The target is RNA pyrophosphohydrolase from Afipia carboxidovorans, or possibly one domain of it. Its site combines hydrophobic side chains on short helices with neighboring loops and a pair of arginines.

Target sequence: MARYEDLPYRSCVGMMLLNPKGLVFIGRRVGGTELIDPAHVWQMPQGGIDPGEDYWEAAQRELLEETNARSIEKLAEATDWFTYDIPRMIAGRSWKGRYRGQRQKWFAIRFTGDDSEINVASPAGHKAEFVDWRWEPMQNLPNLVVPFKRPVYERVVKEFSRFAGE

The starting binder is a helical miniprotein of 80 residues: SDAEDRQILSVLMHDVFKADDEEERLNLIKGMGELVVASPNGEKLKELIILVFRADPETPKKRIREFEEALAEARREAAQ

Co-folded model of the target and the binder:
Amino acid sequence: MARYEDLPYRSCVGMMLLNPKGLVFIGRRVGGTELIDPAHVWQMPQGGIDPGEDYWEAAQRELLEETNARSIEKLAEATDWFTYDIPRMIAGRSWKGRYRGQRQKWFAIRFTGDDSEINVASPAGHKAEFVDWRWEPMQNLPNLVVPFKRPVYERVVKEFSRFAGE
Amino acid sequence: SDAEDRQILSVLMHDVFKADDEEERLNLIKGMGELVVASPNGEKLKELIILVFRADPETPKKRIREFEEALAEARREAAQ
């Protein structure tokens, strides 16, 4: 097993999906999170970039696979990659131990459909990532996510604050 | 700390539910066994793991057996 310090980052996309009011989609994670760590059960959609895949195409694919959302319009792509490390105990097990954390390219995305289009239970026929979802004020997001992702969420919120409602 | 251990567990468990193959899933479950042994609050984490797996609508008994085996292995390794 490679040393943790020598492991690469997994390249991922993250998606801030905003409704017309500027509220952000958050999903409640599968896997009994509310029993284990009830304070940090929510997240925005995210997923790995396939080899050779365009980043915006990856964002659209992952958003569809996690939420069924397809009525969307790109608002912005963050200028930087946002990186976080995962705890060593997780890094040795998640993704077959290949990565020390993730580096994420974030997109702000406008949802232009009706809420009924969103389906987290069987999104586009894929395995559920979330057991529930809601629209949330953007400023609340860093406190709802697992703490080791909080610095990334703070940067994402700052980057896309111009799209917040009101 | 207990909060940090719970955060680690929540990620491992989420990845168990998402895993595409049984080898990956078993590796994650082994990580849970190691976490229980390494944590000052390991007995509480063990109770949470069993609680979550009991609620699994698909294969609760299989997941619990796999975890109990992983925990026993982790305890033997720690005793060396």

All structures and binding effects described here are computed, not measured. Each trial makes one mutation in the working design, the best binder so far, and is compared with it.

The first trial, Lys30Tyr, scores level with the starting design. Lysine and tyrosine alike only graze the target's Arg93 from the binder's second helix, so the ring adds little contact. The binder's Asn27 loses its hydrogen bond to that arginine's backbone at no evident cost. Lys30 stays.

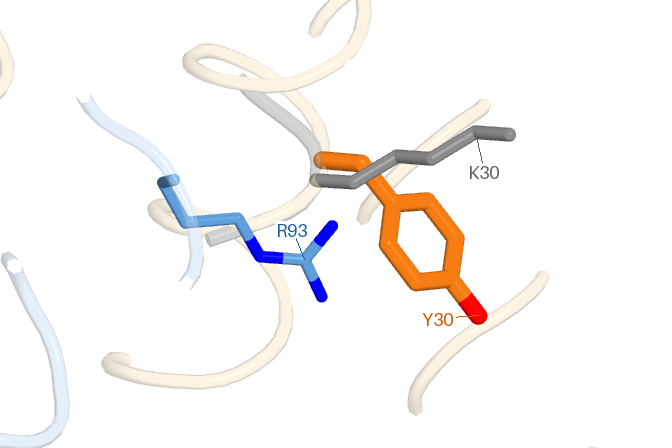
Lys30Tyr near Arg93, with the old side chain in gray, the new one in orange and target residues in blue. Each close-up shows one of several predicted models, with close polar atoms joined by dashes; some don't hold up in repeat predictions, and the text doesn't count them.

Met13Phe is predicted to destabilize the complex severely. Methionine, on the first helix, lies against the target's Gly31 and Ile36, while phenylalanine keeps only Ile36. The binder's Val52 also loses touch with the target's Gly32. A flexible chain probably follows this glycine-rich surface better than a rigid ring can.

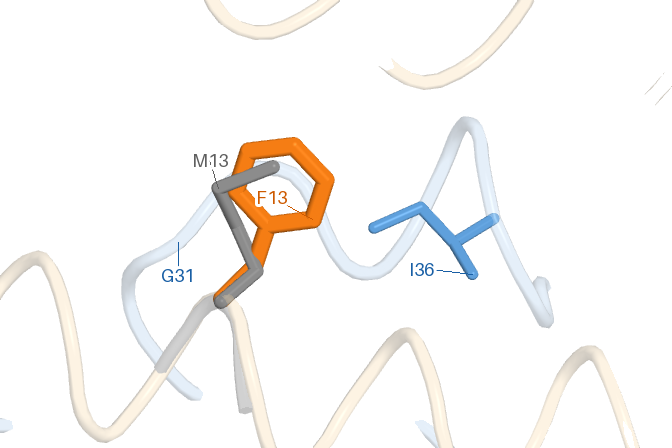
Met13Phe with the target's Gly31 and Ile36.

Ile8Ser leaves predicted binding about unchanged, and is not kept. Isoleucine covers the target's Pro87, Met89 and Ile90, whereas serine reaches only Ile90. The contacts do not explain why shedding this hydrophobic cover costs so little.

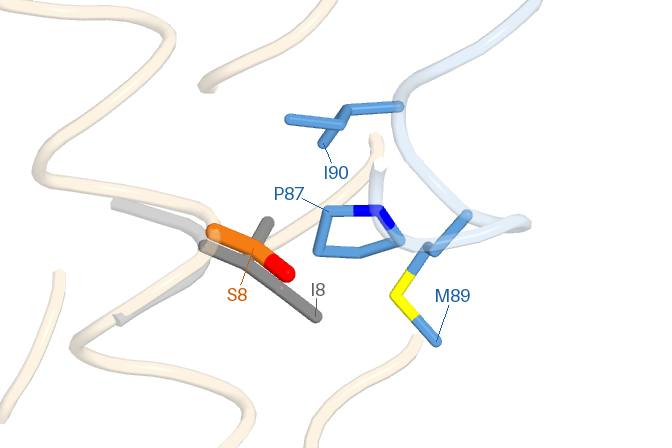
Ile8Ser with the target's Pro87, Met89 and Ile90.

With Leu28Tyr, the design is expected to be a stronger binder. Leucine, on the second helix, rests against the target's Arg93, and tyrosine extends the contact to Ser94. An aromatic face is a good partner for arginine, which may account for the gain. Polar contacts shift too: the binder's Glu58 gains a salt bridge with the target's Lys127, while hydrogen bonds from Asp15 and Phe17 to the target disappear. Tyr28 enters the working design.

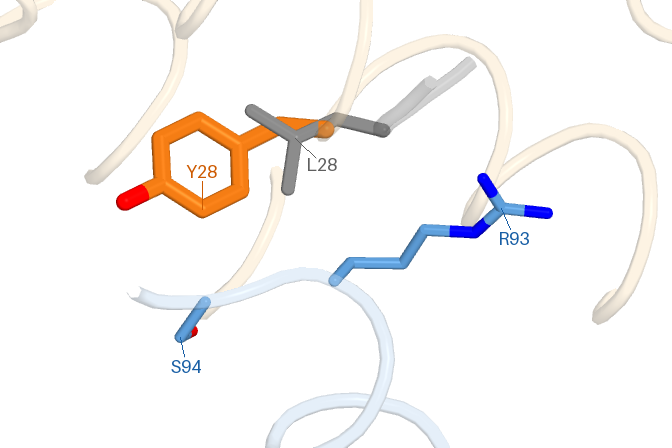
Leu28Tyr with the target's Arg93 and Ser94.

Leu48Tyr scores below the working design. On the third helix, leucine only brushes the target's Leu35 and Ile36, and tyrosine presses against both. However, the binder's Glu58 loses its salt bridge, so the larger ring may disturb the fit elsewhere. More local contact need not mean a better interface.

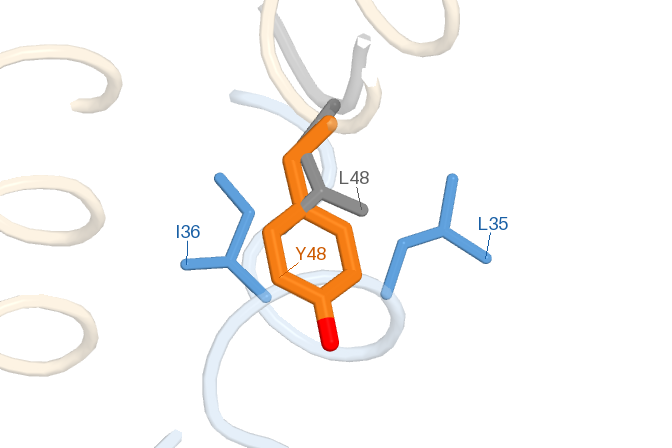
Leu48Tyr with the target's Leu35 and Ile36.

Leu9Met is predicted to destabilize the complex. Both side chains meet the target's Ile36 from the first helix, and the neighboring Ser10 trades a backbone hydrogen bond to the target's Arg29 for a side-chain one. Branched leucine may fit against isoleucine more snugly than the floppier methionine.

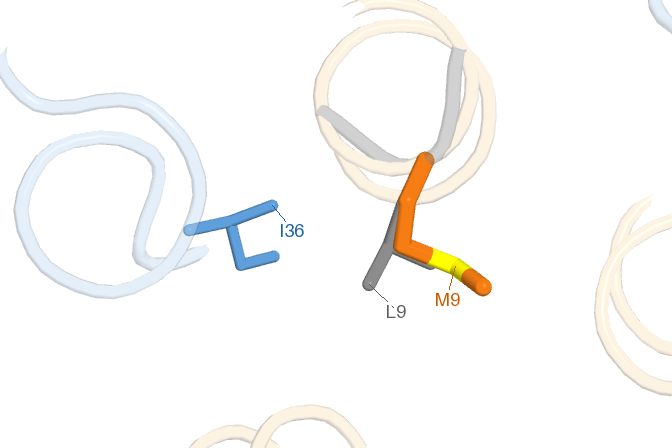
Leu9Met with the target's Ile36.

The Arg6Met variant is expected to be a weaker binder. Arginine, early in the first helix, both leans on the target's Ile36 and hydrogen bonds to its backbone. Methionine preserves the nonpolar contact but cannot donate that bond, a likely reason for the drop.

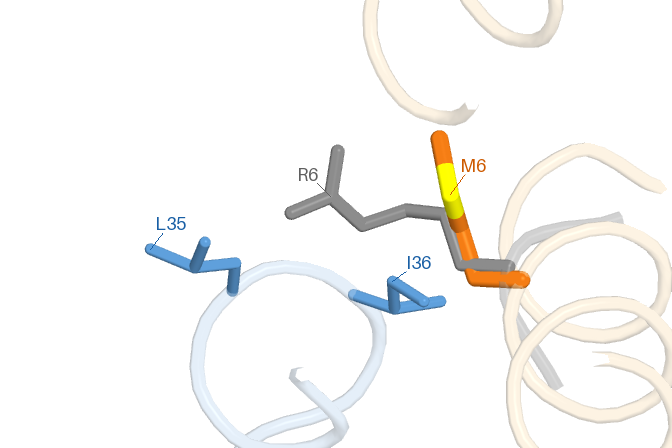
Arg6Met with the target's Leu35 and Ile36.

His14Ser scores above the working design. Histidine, midway along the first helix, sits against the target's Arg29 and Val30 and hydrogen bonds to the backbone of Glu129. Serine instead bonds to Arg29 and the backbone of Val30, and the binder's Ser10 adds a side-chain bond to Arg29. A small hydroxyl seems to let the helix settle into this polar network, outweighing the salt bridges lost by the binder's Lys18 and Glu58. Ser14 is carried forward alongside Tyr28.

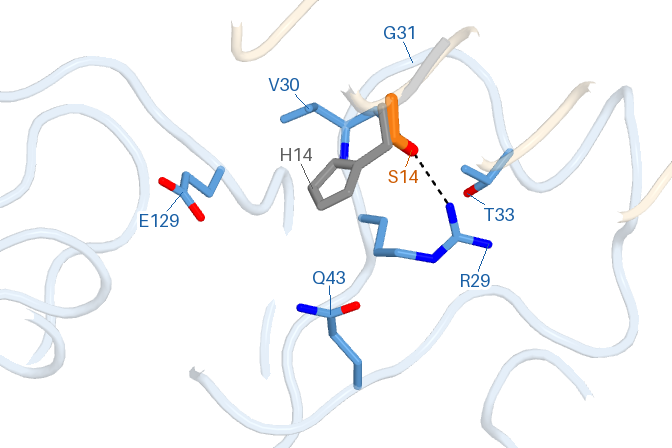
His14Ser with target residues including Arg29, Val30 and Glu129.

At the same position, Ser14Leu scores far below the working design. Leucine touches the target's Arg29 and Val30 but cannot replace serine's hydrogen bonds, and the binder's Ser10 loses its bonds to Arg29 as well. The Lys18 salt bridge returns without rescuing the design. Together with histidine, this suggests that the position favors a side chain both small and polar.

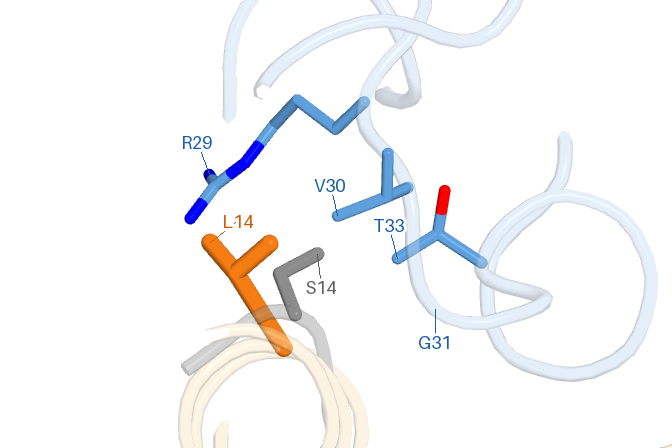
Ser14Leu with the target's Arg29, Val30, Gly31 and Thr33.

Arg75Lys is predicted to be neutral. Neither residue, on the binder's fourth helix, makes lasting contact with the target, and the positive charge is conserved. Arg75 remains.

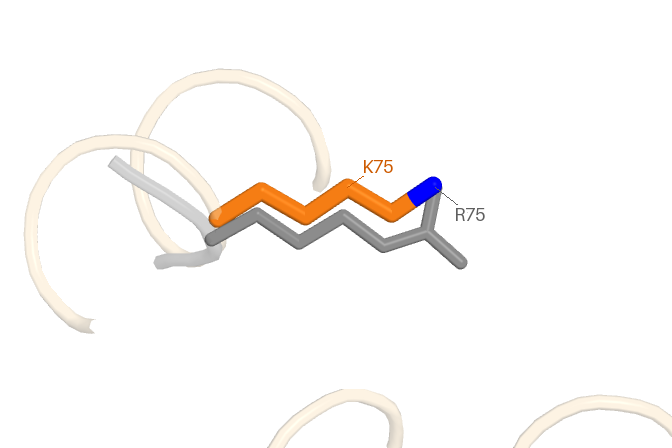
Arg75Lys, with no target residue close enough to be drawn.

Leu51Lys scores about the same as the working design and is set aside. Both residues contact the target's Leu35 from the third helix. Lysine's long hydrocarbon stem can probably stand in for leucine while its charge stays in solvent.

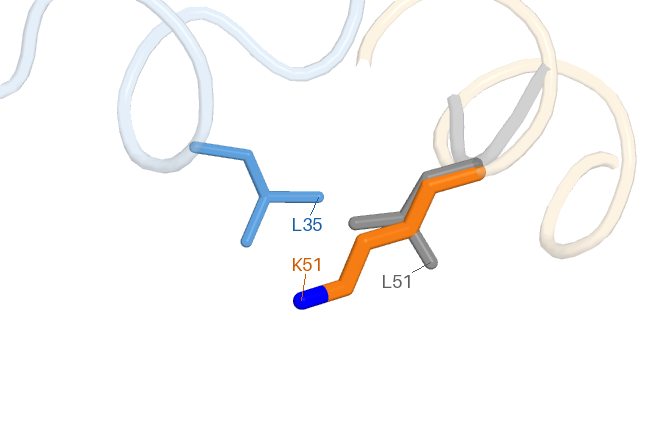
Leu51Lys with the target's Leu35.

Val52Met is expected to make a weaker binder. Valine, on the third helix, fits against the target's Gly32 and Ile36, and methionine adds Leu35. Across the interface, the binder's Glu23 gains a salt bridge to the target's Lys96, but Asn27 and Tyr28 both lose their hold on the target's Arg93. The longer side chain may nudge the binder away from those more useful contacts.

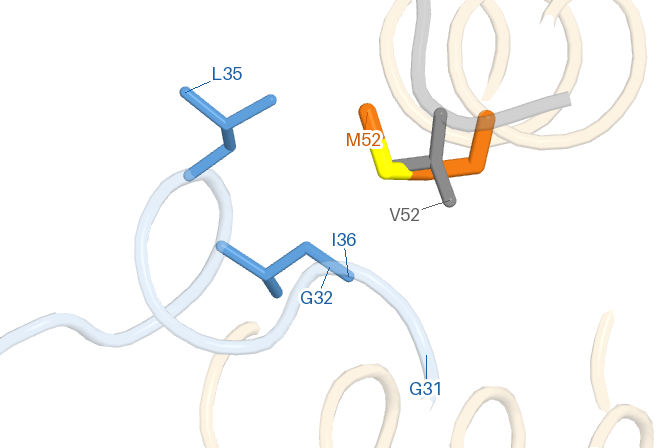
Val52Met with the target's Gly31, Gly32, Leu35 and Ile36.

Leu9Ser is predicted to destabilize the complex greatly. Serine hardly reaches the target's Ile36, against which leucine rested, and the binder shifts position. Its Arg6 loses the hydrogen bond to Ile36, Gln7 leaves the target's Val146, and Ser10 loses its backbone bond to the target's Arg29. Leucine appears to anchor the helix, a job methionine does less well and serine poorly.

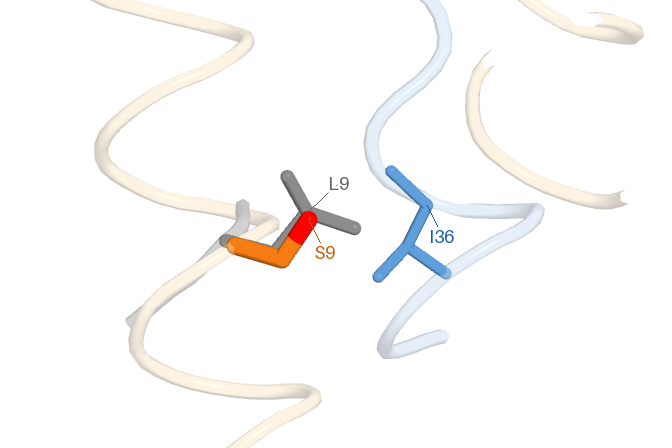
Leu9Ser with the target's Ile36.

Ser10Ala scores below the working design. Alanine keeps the contact with the target's Ile36, but the hydrogen bonds to Arg29, through both side chain and backbone, vanish. Because the mutation removes only a hydroxyl, that group probably helps secure the arginine.

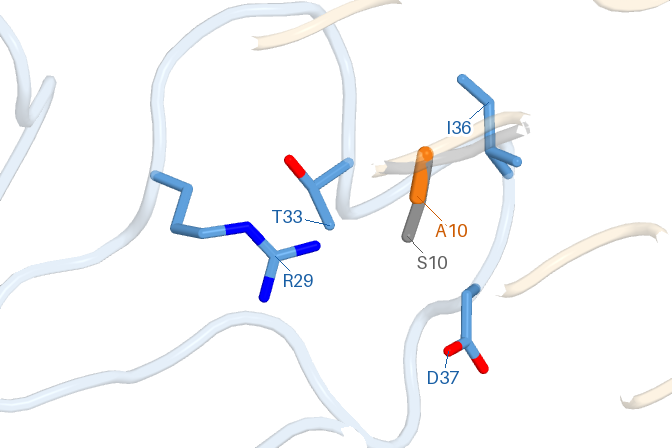
Ser10Ala with the target's Arg29, Thr33, Ile36 and Asp37.

Lys30Tyr, now made with Tyr28 and Ser14 in place, again brings no predicted change. Either side chain merely skims the target's Arg93, and lysine is retained.

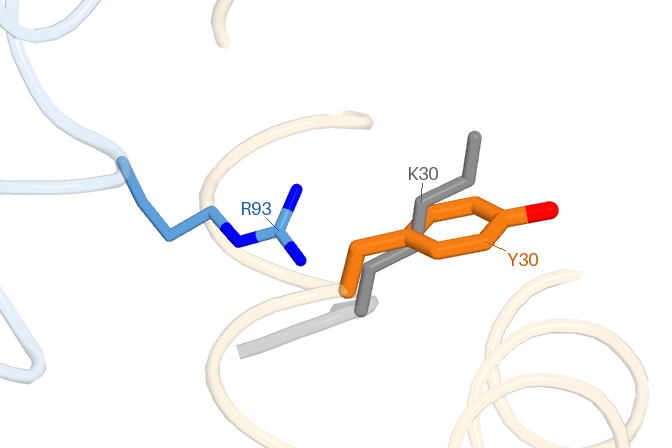
Lys30Tyr with the target's Arg93.

Leu51Met scores on a par with the working design, which keeps its leucine. Methionine preserves the contact with the target's Leu35, as lysine did, suggesting that several fairly long side chains can serve here.

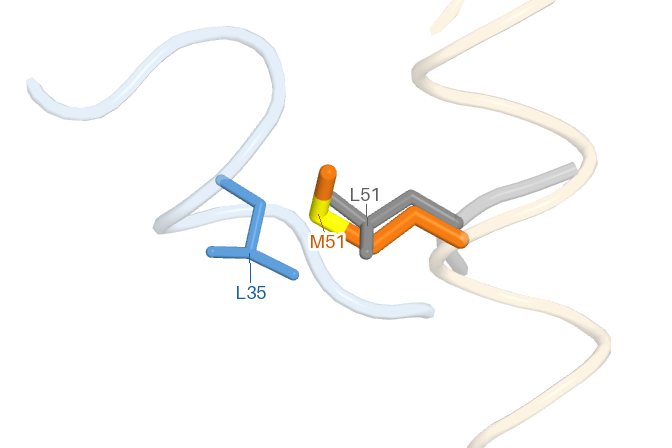
Leu51Met with the target's Leu35.

Ser10Gln is expected to give a much weaker binder. Glutamine still touches the target's Ile36 and hydrogen bonds to Arg29, and it adds a bond to Asp37, but serine's backbone bond to Arg29 is gone. Since alanine also fares worse, the position seems to need hydrogen bonding from a short side chain, with glutamine too bulky for the space.

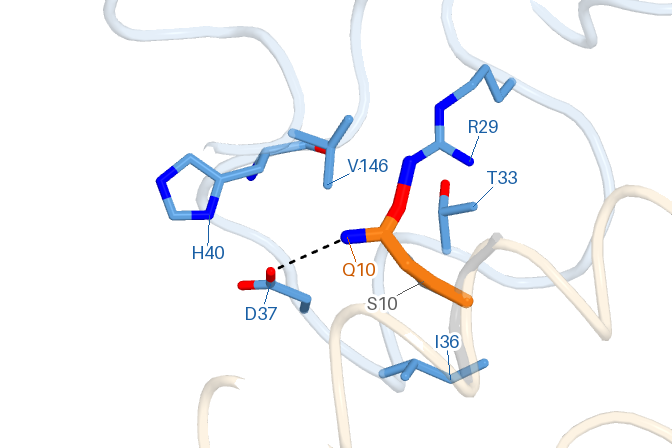
Ser10Gln with target residues including Arg29, Ile36 and Asp37.

The best design overall carries Leu28Tyr and His14Ser. It scores above the starting binder, and its interface is predicted with confidence.

Final sequence: SDAEDRQILSVLMSDVFKADDEEERLNYIKGMGELVVASPNGEKLKELIILVFRADPETPKKRIREFEEALAEARREAAQ

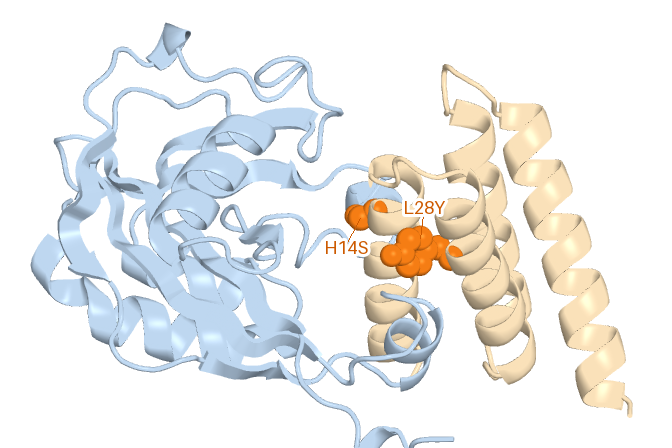
The final complex, with the target in pale blue, the binder in pale orange and the side chains that differ from the start as orange spheres.

Against this target, the predictions favor a first helix fitted closely around the target's Ile36 and Arg29. For Ile36, the binder is best served by branched Leu9, flexible Met13 and Arg6 with its hydrogen bond to the target backbone, supported by compact Val52 on the third helix. For Arg29, it needs small hydroxyl side chains, Ser10 and Ser14. On the second helix, aromatic Tyr28 is favored against the target's Arg93 and Ser94. Binder positions 8, 30, 51 and 75 tolerate the substitutions tried.

The predictions argue against bulk at binder positions 10 and 14, removing the hydroxyl at 10 or the hydrogen bond donor at 6, and replacing leucine at 9, especially with a small polar residue. They also disfavor rings at 13 and 48 and a longer chain at 52, even where the larger residue touches more of the target.